An exposed phenylalanine, flanked by two leucines on a short helix, marks the binding site on the target, a bacterial DUF4160 domain-containing protein.

Target sequence: MTHPQPGLEEDDLFLMANLSPARTGLPFVVWISPRGNAQHDIRVKVSRGPAAHNFVTVALRPLRVIGGELSAQDLELLRRWVELNWDVLRGYWDGSIQYTEDAIAQLRSIA

Starting minibinder: MSPAERIQEIKENMEQNIAFAIEEMVRRGETDAERVLDRVFASNKRMYGRLDQEVIDYAVEVFNEATQ

Backbone model:
Amino acid sequence: MTHPQPGLEEDDLFLMANLSPARTGLPFVVWISPRGNAQHDIRVKVSRGPAAHNFVTVALRPLRVIGGELSAQDLELLRRWVELNWDVLRGYWDGSIQYTEDAIAQLRSIA
Amino acid sequence: MSPAERIQEIKENMEQNIAFAIEEMVRRGETDAERVLDRVFASNKRMYGRLDQEVIDYAVEVFNEATQ
């Protein structure tokens, strides 16, 4: 709470959709978003639960943690999920998949 | 997953996102209901293509609880 989270802009708060571990097969919550007004390339956020603090920000191209901390094991699990779902994640970011429930319906679990 | 389970999961995700956004805005010091709720409503219409009365009522309840 005492450290600012780089890249968590006000627009991020209103445009993110959380994906539960049951949906993704990952041991953490993943938050996806459309591009909105972002000037950067596609990112996701990671948290330990649906409560909204201590996000880890992960750029997807190339895959790297850019804010917060994520173990190498957790990053590898995220990498697998991102590769499985790349077309959907990119489509949602780019706007070719416009609505959140359409994106969620197409995402696949690594479990 | 059944269609009913998918509908329920989407609703739960939507509610969690609404609560996250409202609670974080309030934590950052925003107490103007109109500014926060109008943004939630616009965002939900953008993200889901609709804004149901149930969602409106939930967002208002979350805001009121967060500002108490």

Every structure and binding outcome here is computed rather than measured. The binder meets the target through helix 1, which carries positions 9 to 28, and helix 2, which carries positions 35 to 48. Each mutant changes binder residues in the running best, initially the starting design, and its changes are dropped unless stated otherwise.

## Mutant 1

F20->W and A21->L enlarge residues lying against target L13 and W31, and L13 and F14, respectively. R50->N removes a loop's salt bridge to target E101. Together they make for a far worse predicted binder. No reliable pose emerges, so crowding is only a possible explanation.

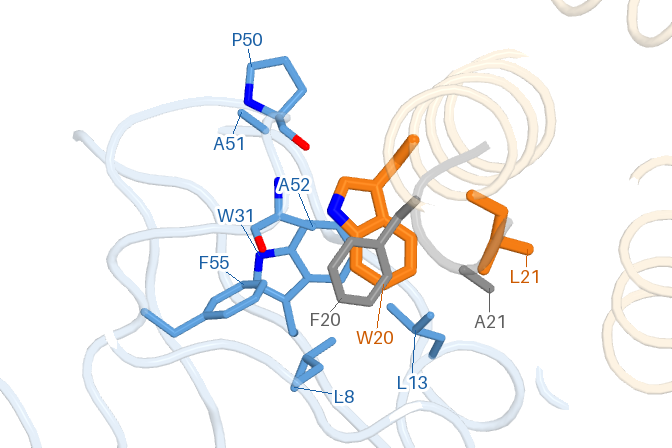
F20->W and A21->L near target L13, W31 and A52, with old side chains gray, new ones orange and target residues blue. Dashes in these pictures mark polar contacts in a single prediction; the text goes by what most predictions agree on, which may be fewer bonds.

## Mutant 2

Q16->A and R28->Q replace residues that hydrogen-bond to target N18 and the target L8 backbone, respectively. The computed verdict is detrimental. The binder's placement is uncertain, though losing those bonds could be responsible.

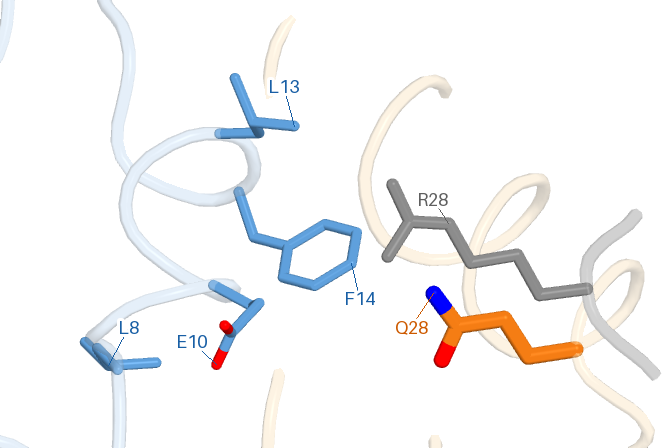
R28->Q near target L8, E10 and L13.

## Mutant 3

R28->Q again replaces the partner of target L8, while R46->D reverses a charge that grazes target L15 and Y99. According to the prediction, the binder holds the target less well. Without a dependable pose, the recurring R28->Q is only a suspect.

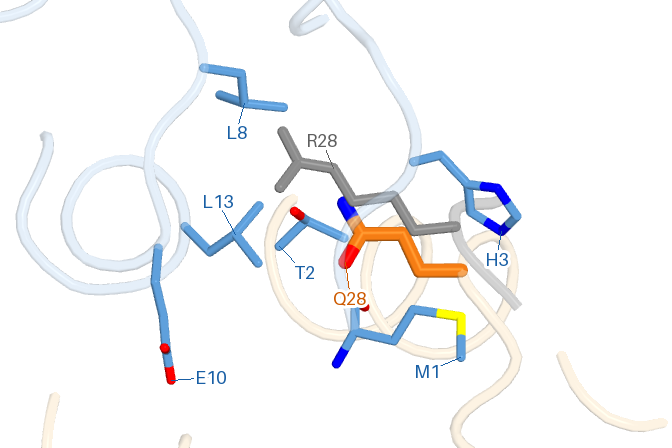
R28->Q near target H3, L8 and E10.

## Mutant 4

Q16->A removes the amide bonded to target N18, and R39->E reverses a charge paired with target E10 and D11. Predicted binding is weaker than that of the running best. The new contacts are unresolved, but this acidic patch plausibly repels glutamate.

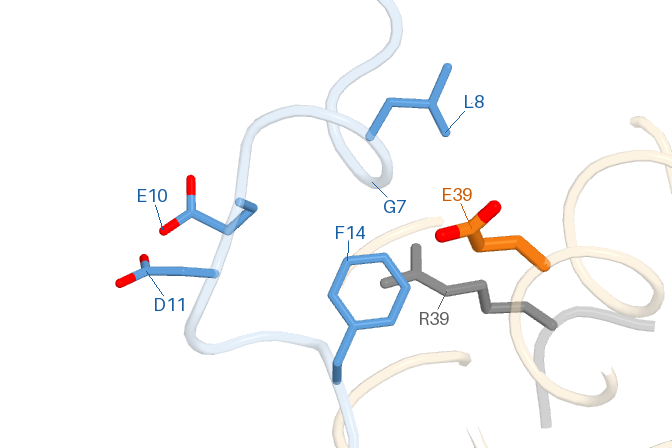
R39->E near target E10, D11 and F14.

## Mutant 5

Q16->F and N17->Q alter neighbours, the first bonded to target N18 and the second to the backbone of target M16 and N18. The modelled complex is likely far looser. No trustworthy pose results; larger side chains may disrupt these closely spaced hydrogen bonds.

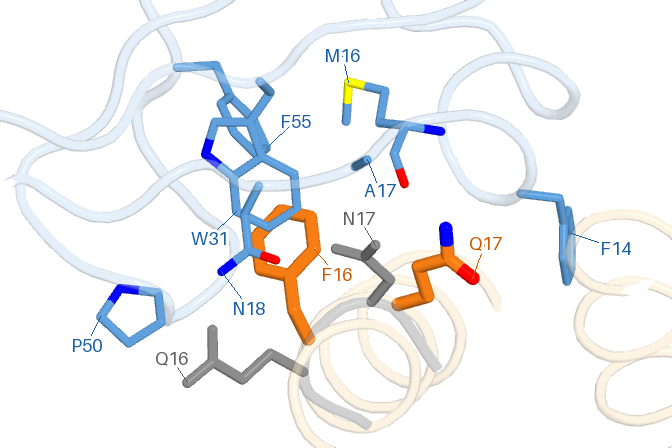
Q16->F and N17->Q, laid onto the earlier design's pose, near target M16, A17 and N18.

## Mutant 6

F20->A removes a ring touching target L13, M16, W31, A52 and F55, while A21->V adds bulk against target L13 and F14. The predicted consequence for complex formation is a large gain.

Binder A20 only brushes target W31, V21 retains both hydrophobic partners, and binder E24 now reaches target A52. The ring, despite its many contacts, may have kept the helix from settling, although neither change is tested alone. Both enter the running best.

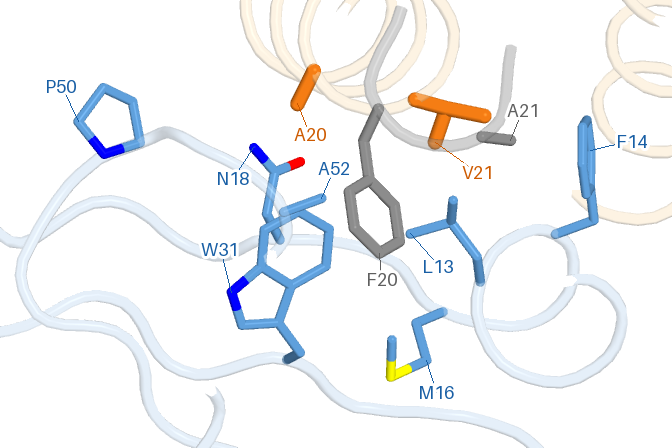
F20->A and A21->V near target L13, F14 and W31.

## Mutant 7

N13->D charges a residue that bonds to the target N18 backbone and touches target I104. M14->Q alters one with no steady contact. The pair makes for a better predicted binder. Binder D13 forms a salt bridge with target R23, the likelier cause since binder Q14 still has no steady partner. Both changes are kept.

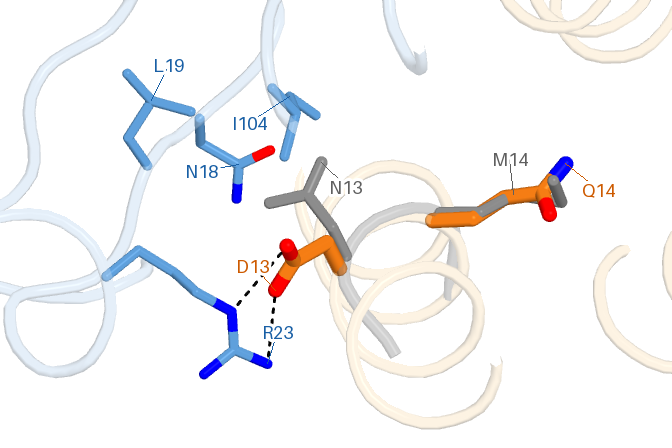
N13->D and M14->Q near target N18, R23 and I104.

## Mutant 8

R39->E and S43->F alter two residues resting on target F14, the arginine also pairing with target E10 and D11. The computed verdict is strongly detrimental. Both replacements still touch the ring, but the salt bridges vanish. Charge repulsion and crowding may each contribute.

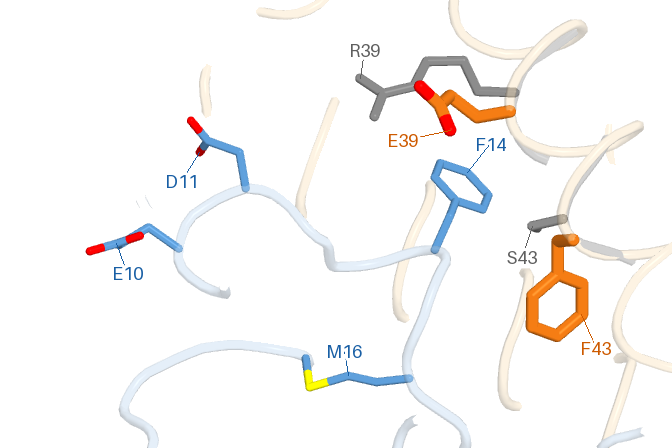
R39->E and S43->F near target E10, D11 and F14.

## Mutant 9

D13->N neutralizes a partner of target R23. E24->D shortens a side chain that lies along target L13 and A52 and bonds to target H53. According to the prediction, the binder is far worse at holding the target. Binder N13 resumes its earlier contacts without the salt bridge, and D24 keeps only target A52. Both charge and reach seem to matter.

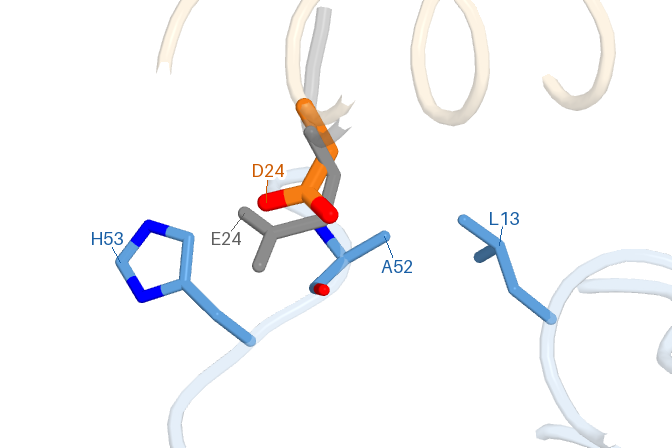
E24->D near target L13, A52 and H53.

## Mutant 10

I18->K and R35->K alter residues without steady contacts, while S43->A removes a hydroxyl beside target F14. Predicted binding is stronger than that of the running best, and all three are carried forward.

Binder A43 stays against target F14, V40 joins it and K18 grazes the ring, while K35 remains free. Binder Q16 regains its bond to target N18, and binder R39 now pairs with target D12. Alanine may suit the nonpolar ring better, but the credit cannot be divided.

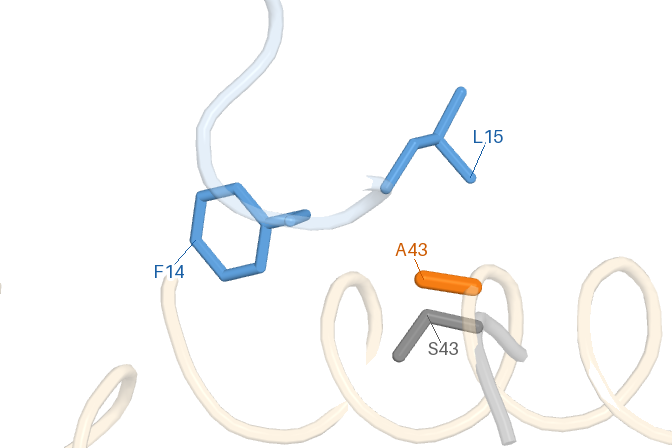
S43->A near target F14 and L15.

## Mutant 11

V21->R puts a charge against target L13 and F14, and E24->V replaces the glutamate spanning target L13, A52 and H53. The modelled complex is likely much looser. The binder shifts, with R21 retaining only target F14 and V24 merely skimming target E10. Polarity now seems mismatched at both positions.

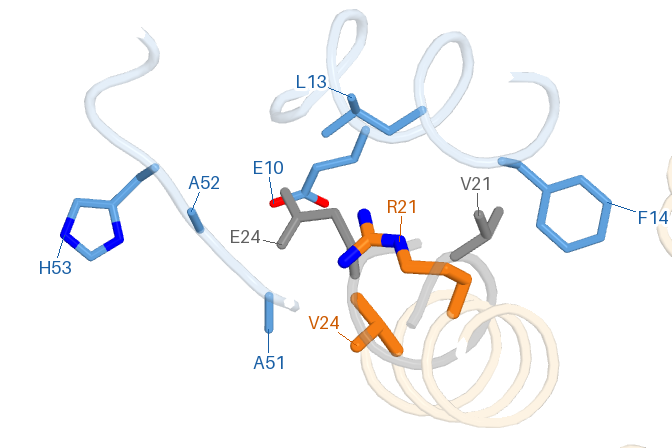
V21->R and E24->V near target L13, F14 and H53.

## Mutant 12

I10->T and Y48->M alter residues that both touch target E101, the tyrosine also covering target T100. They make for a far worse predicted binder. The replacements keep the same partners, so their contacts do not explain the result. Smaller side chains may give less support to binder M47, which loses its contact with target A17 and a bond to target T100.

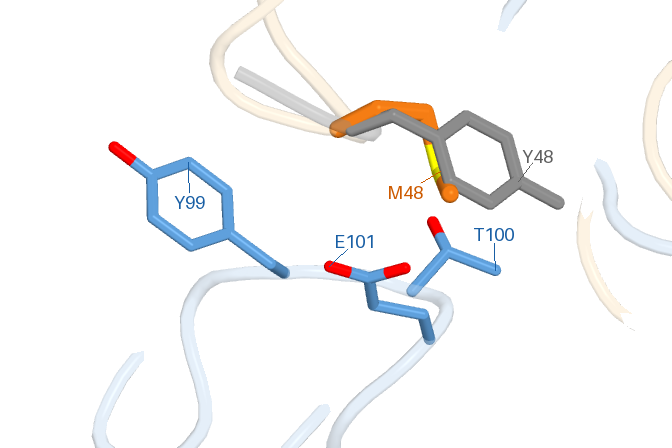
Y48->M near target Y99, T100 and E101.

## Mutant 13

N17->S shortens a residue bonded to target N18 and the target M16 backbone, and R27->Q replaces one bonded to target H53. The computed verdict is severely detrimental. Binder S17 bonds only to the target N18 backbone, and binder Q27 has no lasting contact. Both are probably too short for their former roles.

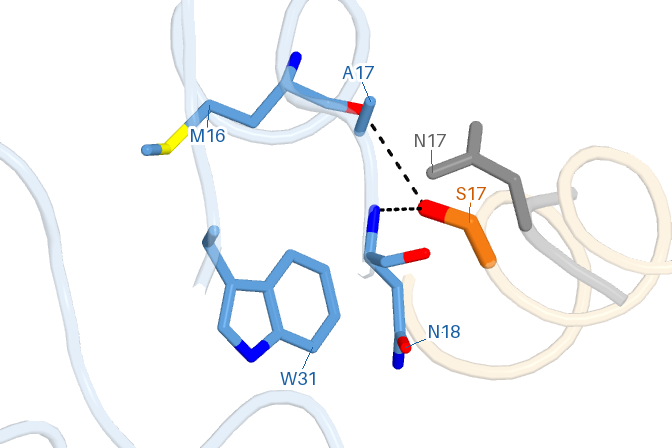
N17->S near target M16, A17 and N18.

## Mutant 14

V21->F enlarges a residue on target L13 and F14, R39->I removes the charge facing target D12, and M47->H replaces a side chain nestled against target L15, A17 and T100. The predicted consequence for binding is a large loss.

The pose shifts, and binder F21 extends to target M16, W31 and A52, much as binder F20 once did. Binder I39 keeps only target F14, and H47 abandons target L15 and A17. Excess bulk, lost charge and poorer packing could all contribute.

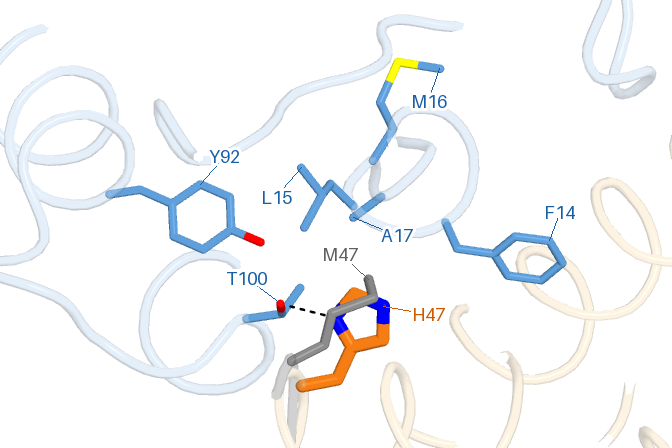
M47->H near target L15, A17 and T100.

## Mutant 15

N17->Q lengthens the amide bonded to target M16 and N18, while A20->V enlarges a residue just brushing target W31, P50 and A52. According to the prediction, the binder's hold is much poorer. Binder Q17 keeps target N18 but loses the backbone bond, and V20 gains no firm contact. There may be little room for either larger residue.

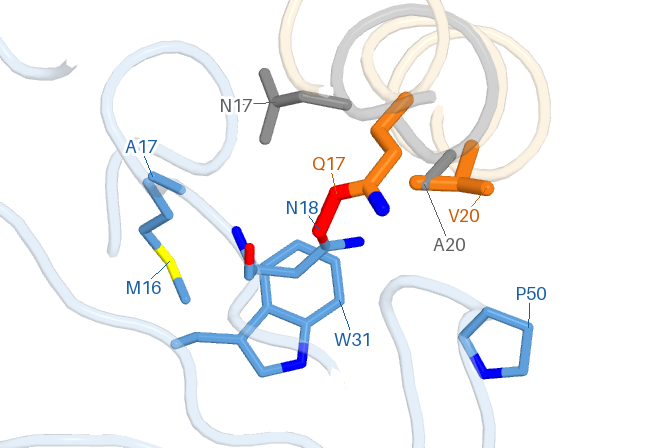
N17->Q and A20->V near target M16, N18 and W31.

## Mutant 16

D13->Y replaces an acid paired with target R23, and E24->D again shortens the partner of target L13, A52 and H53. Predicted binding is far weaker than that of the running best. In a shifted pose, binder Y13 lies against target N18, S20 and P50, while binder D24 approaches target E10. The new packing probably cannot offset a lost salt bridge and neighbouring negative charges.

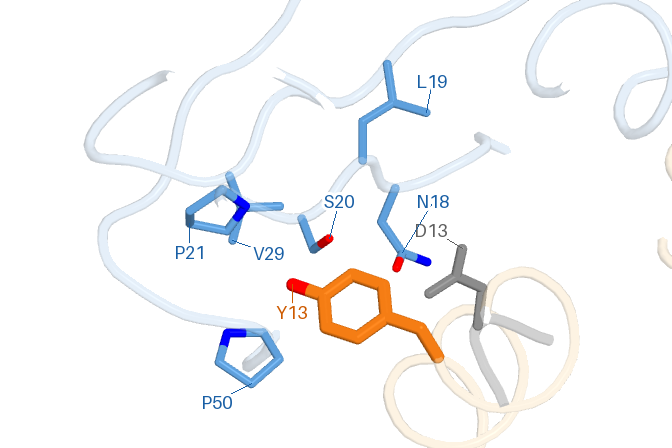
D13->Y near target N18, S20 and P50, with the old binder laid onto the new pose.

## Mutant 17

E9->K reverses another charge paired with target R23, and M47->A trims the side chain touching target L15, A17 and T100. The modelled complex is likely far looser. Binder K9 finds no steady partner, and A47 retains only a backbone bond to target T100. Binder R39 trades target D12 for E10 and D11, apparently without making up for these losses.

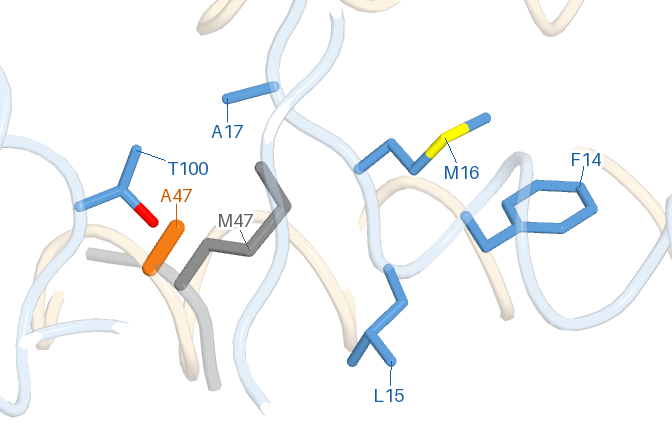
M47->A near target L15, A17 and T100.

## The final design

The overall best is mutant 10, predicted to bind far better than the start. It carries N13->D, M14->Q, I18->K, F20->A, A21->V, R35->K and S43->A.

Final sequence: MSPAERIQEIKEDQEQNKAAVIEEMVRRGETDAEKVLDRVFAANKRMYGRLDQEVIDYAVEVFNEATQ

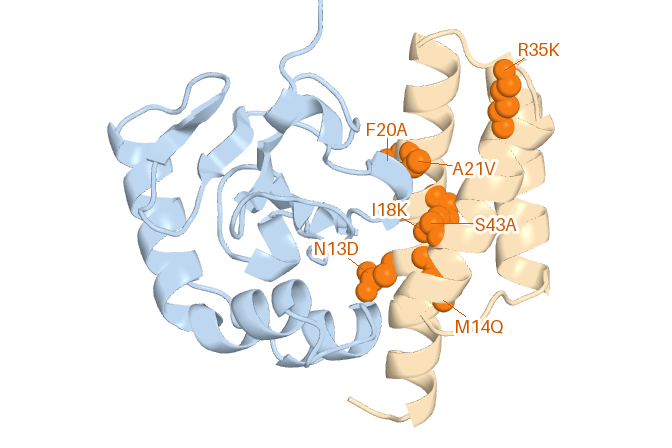
The final complex, with the target pale blue, the binder pale orange and side chains differing from the start as orange spheres.

The predictions favor a compact hydrophobic cradle for target F14, built from binder V21, M25, V40 and A43, with alanine at position 20. Alongside it, binder M47 covers target L15 and A17, while binder I10 and Y48 rest against target E101.

Around this core, they favor polar side chains of matching charge and length: acids at 9 and 13 for target R23, glutamine at 16 and asparagine at 17 for target N18, glutamate at 24 and arginine at 27 for target H53, and arginine at 39 for the acidic stretch from target E10 to D12.

Because the changes come in groups, each preference is an inference. With that caution, the predictions argue against bulk at 20 or 43, anything larger than valine at 21, reversed charges at 9 or 39, a different length at 17, and shorter side chains at 24, 27 or 47.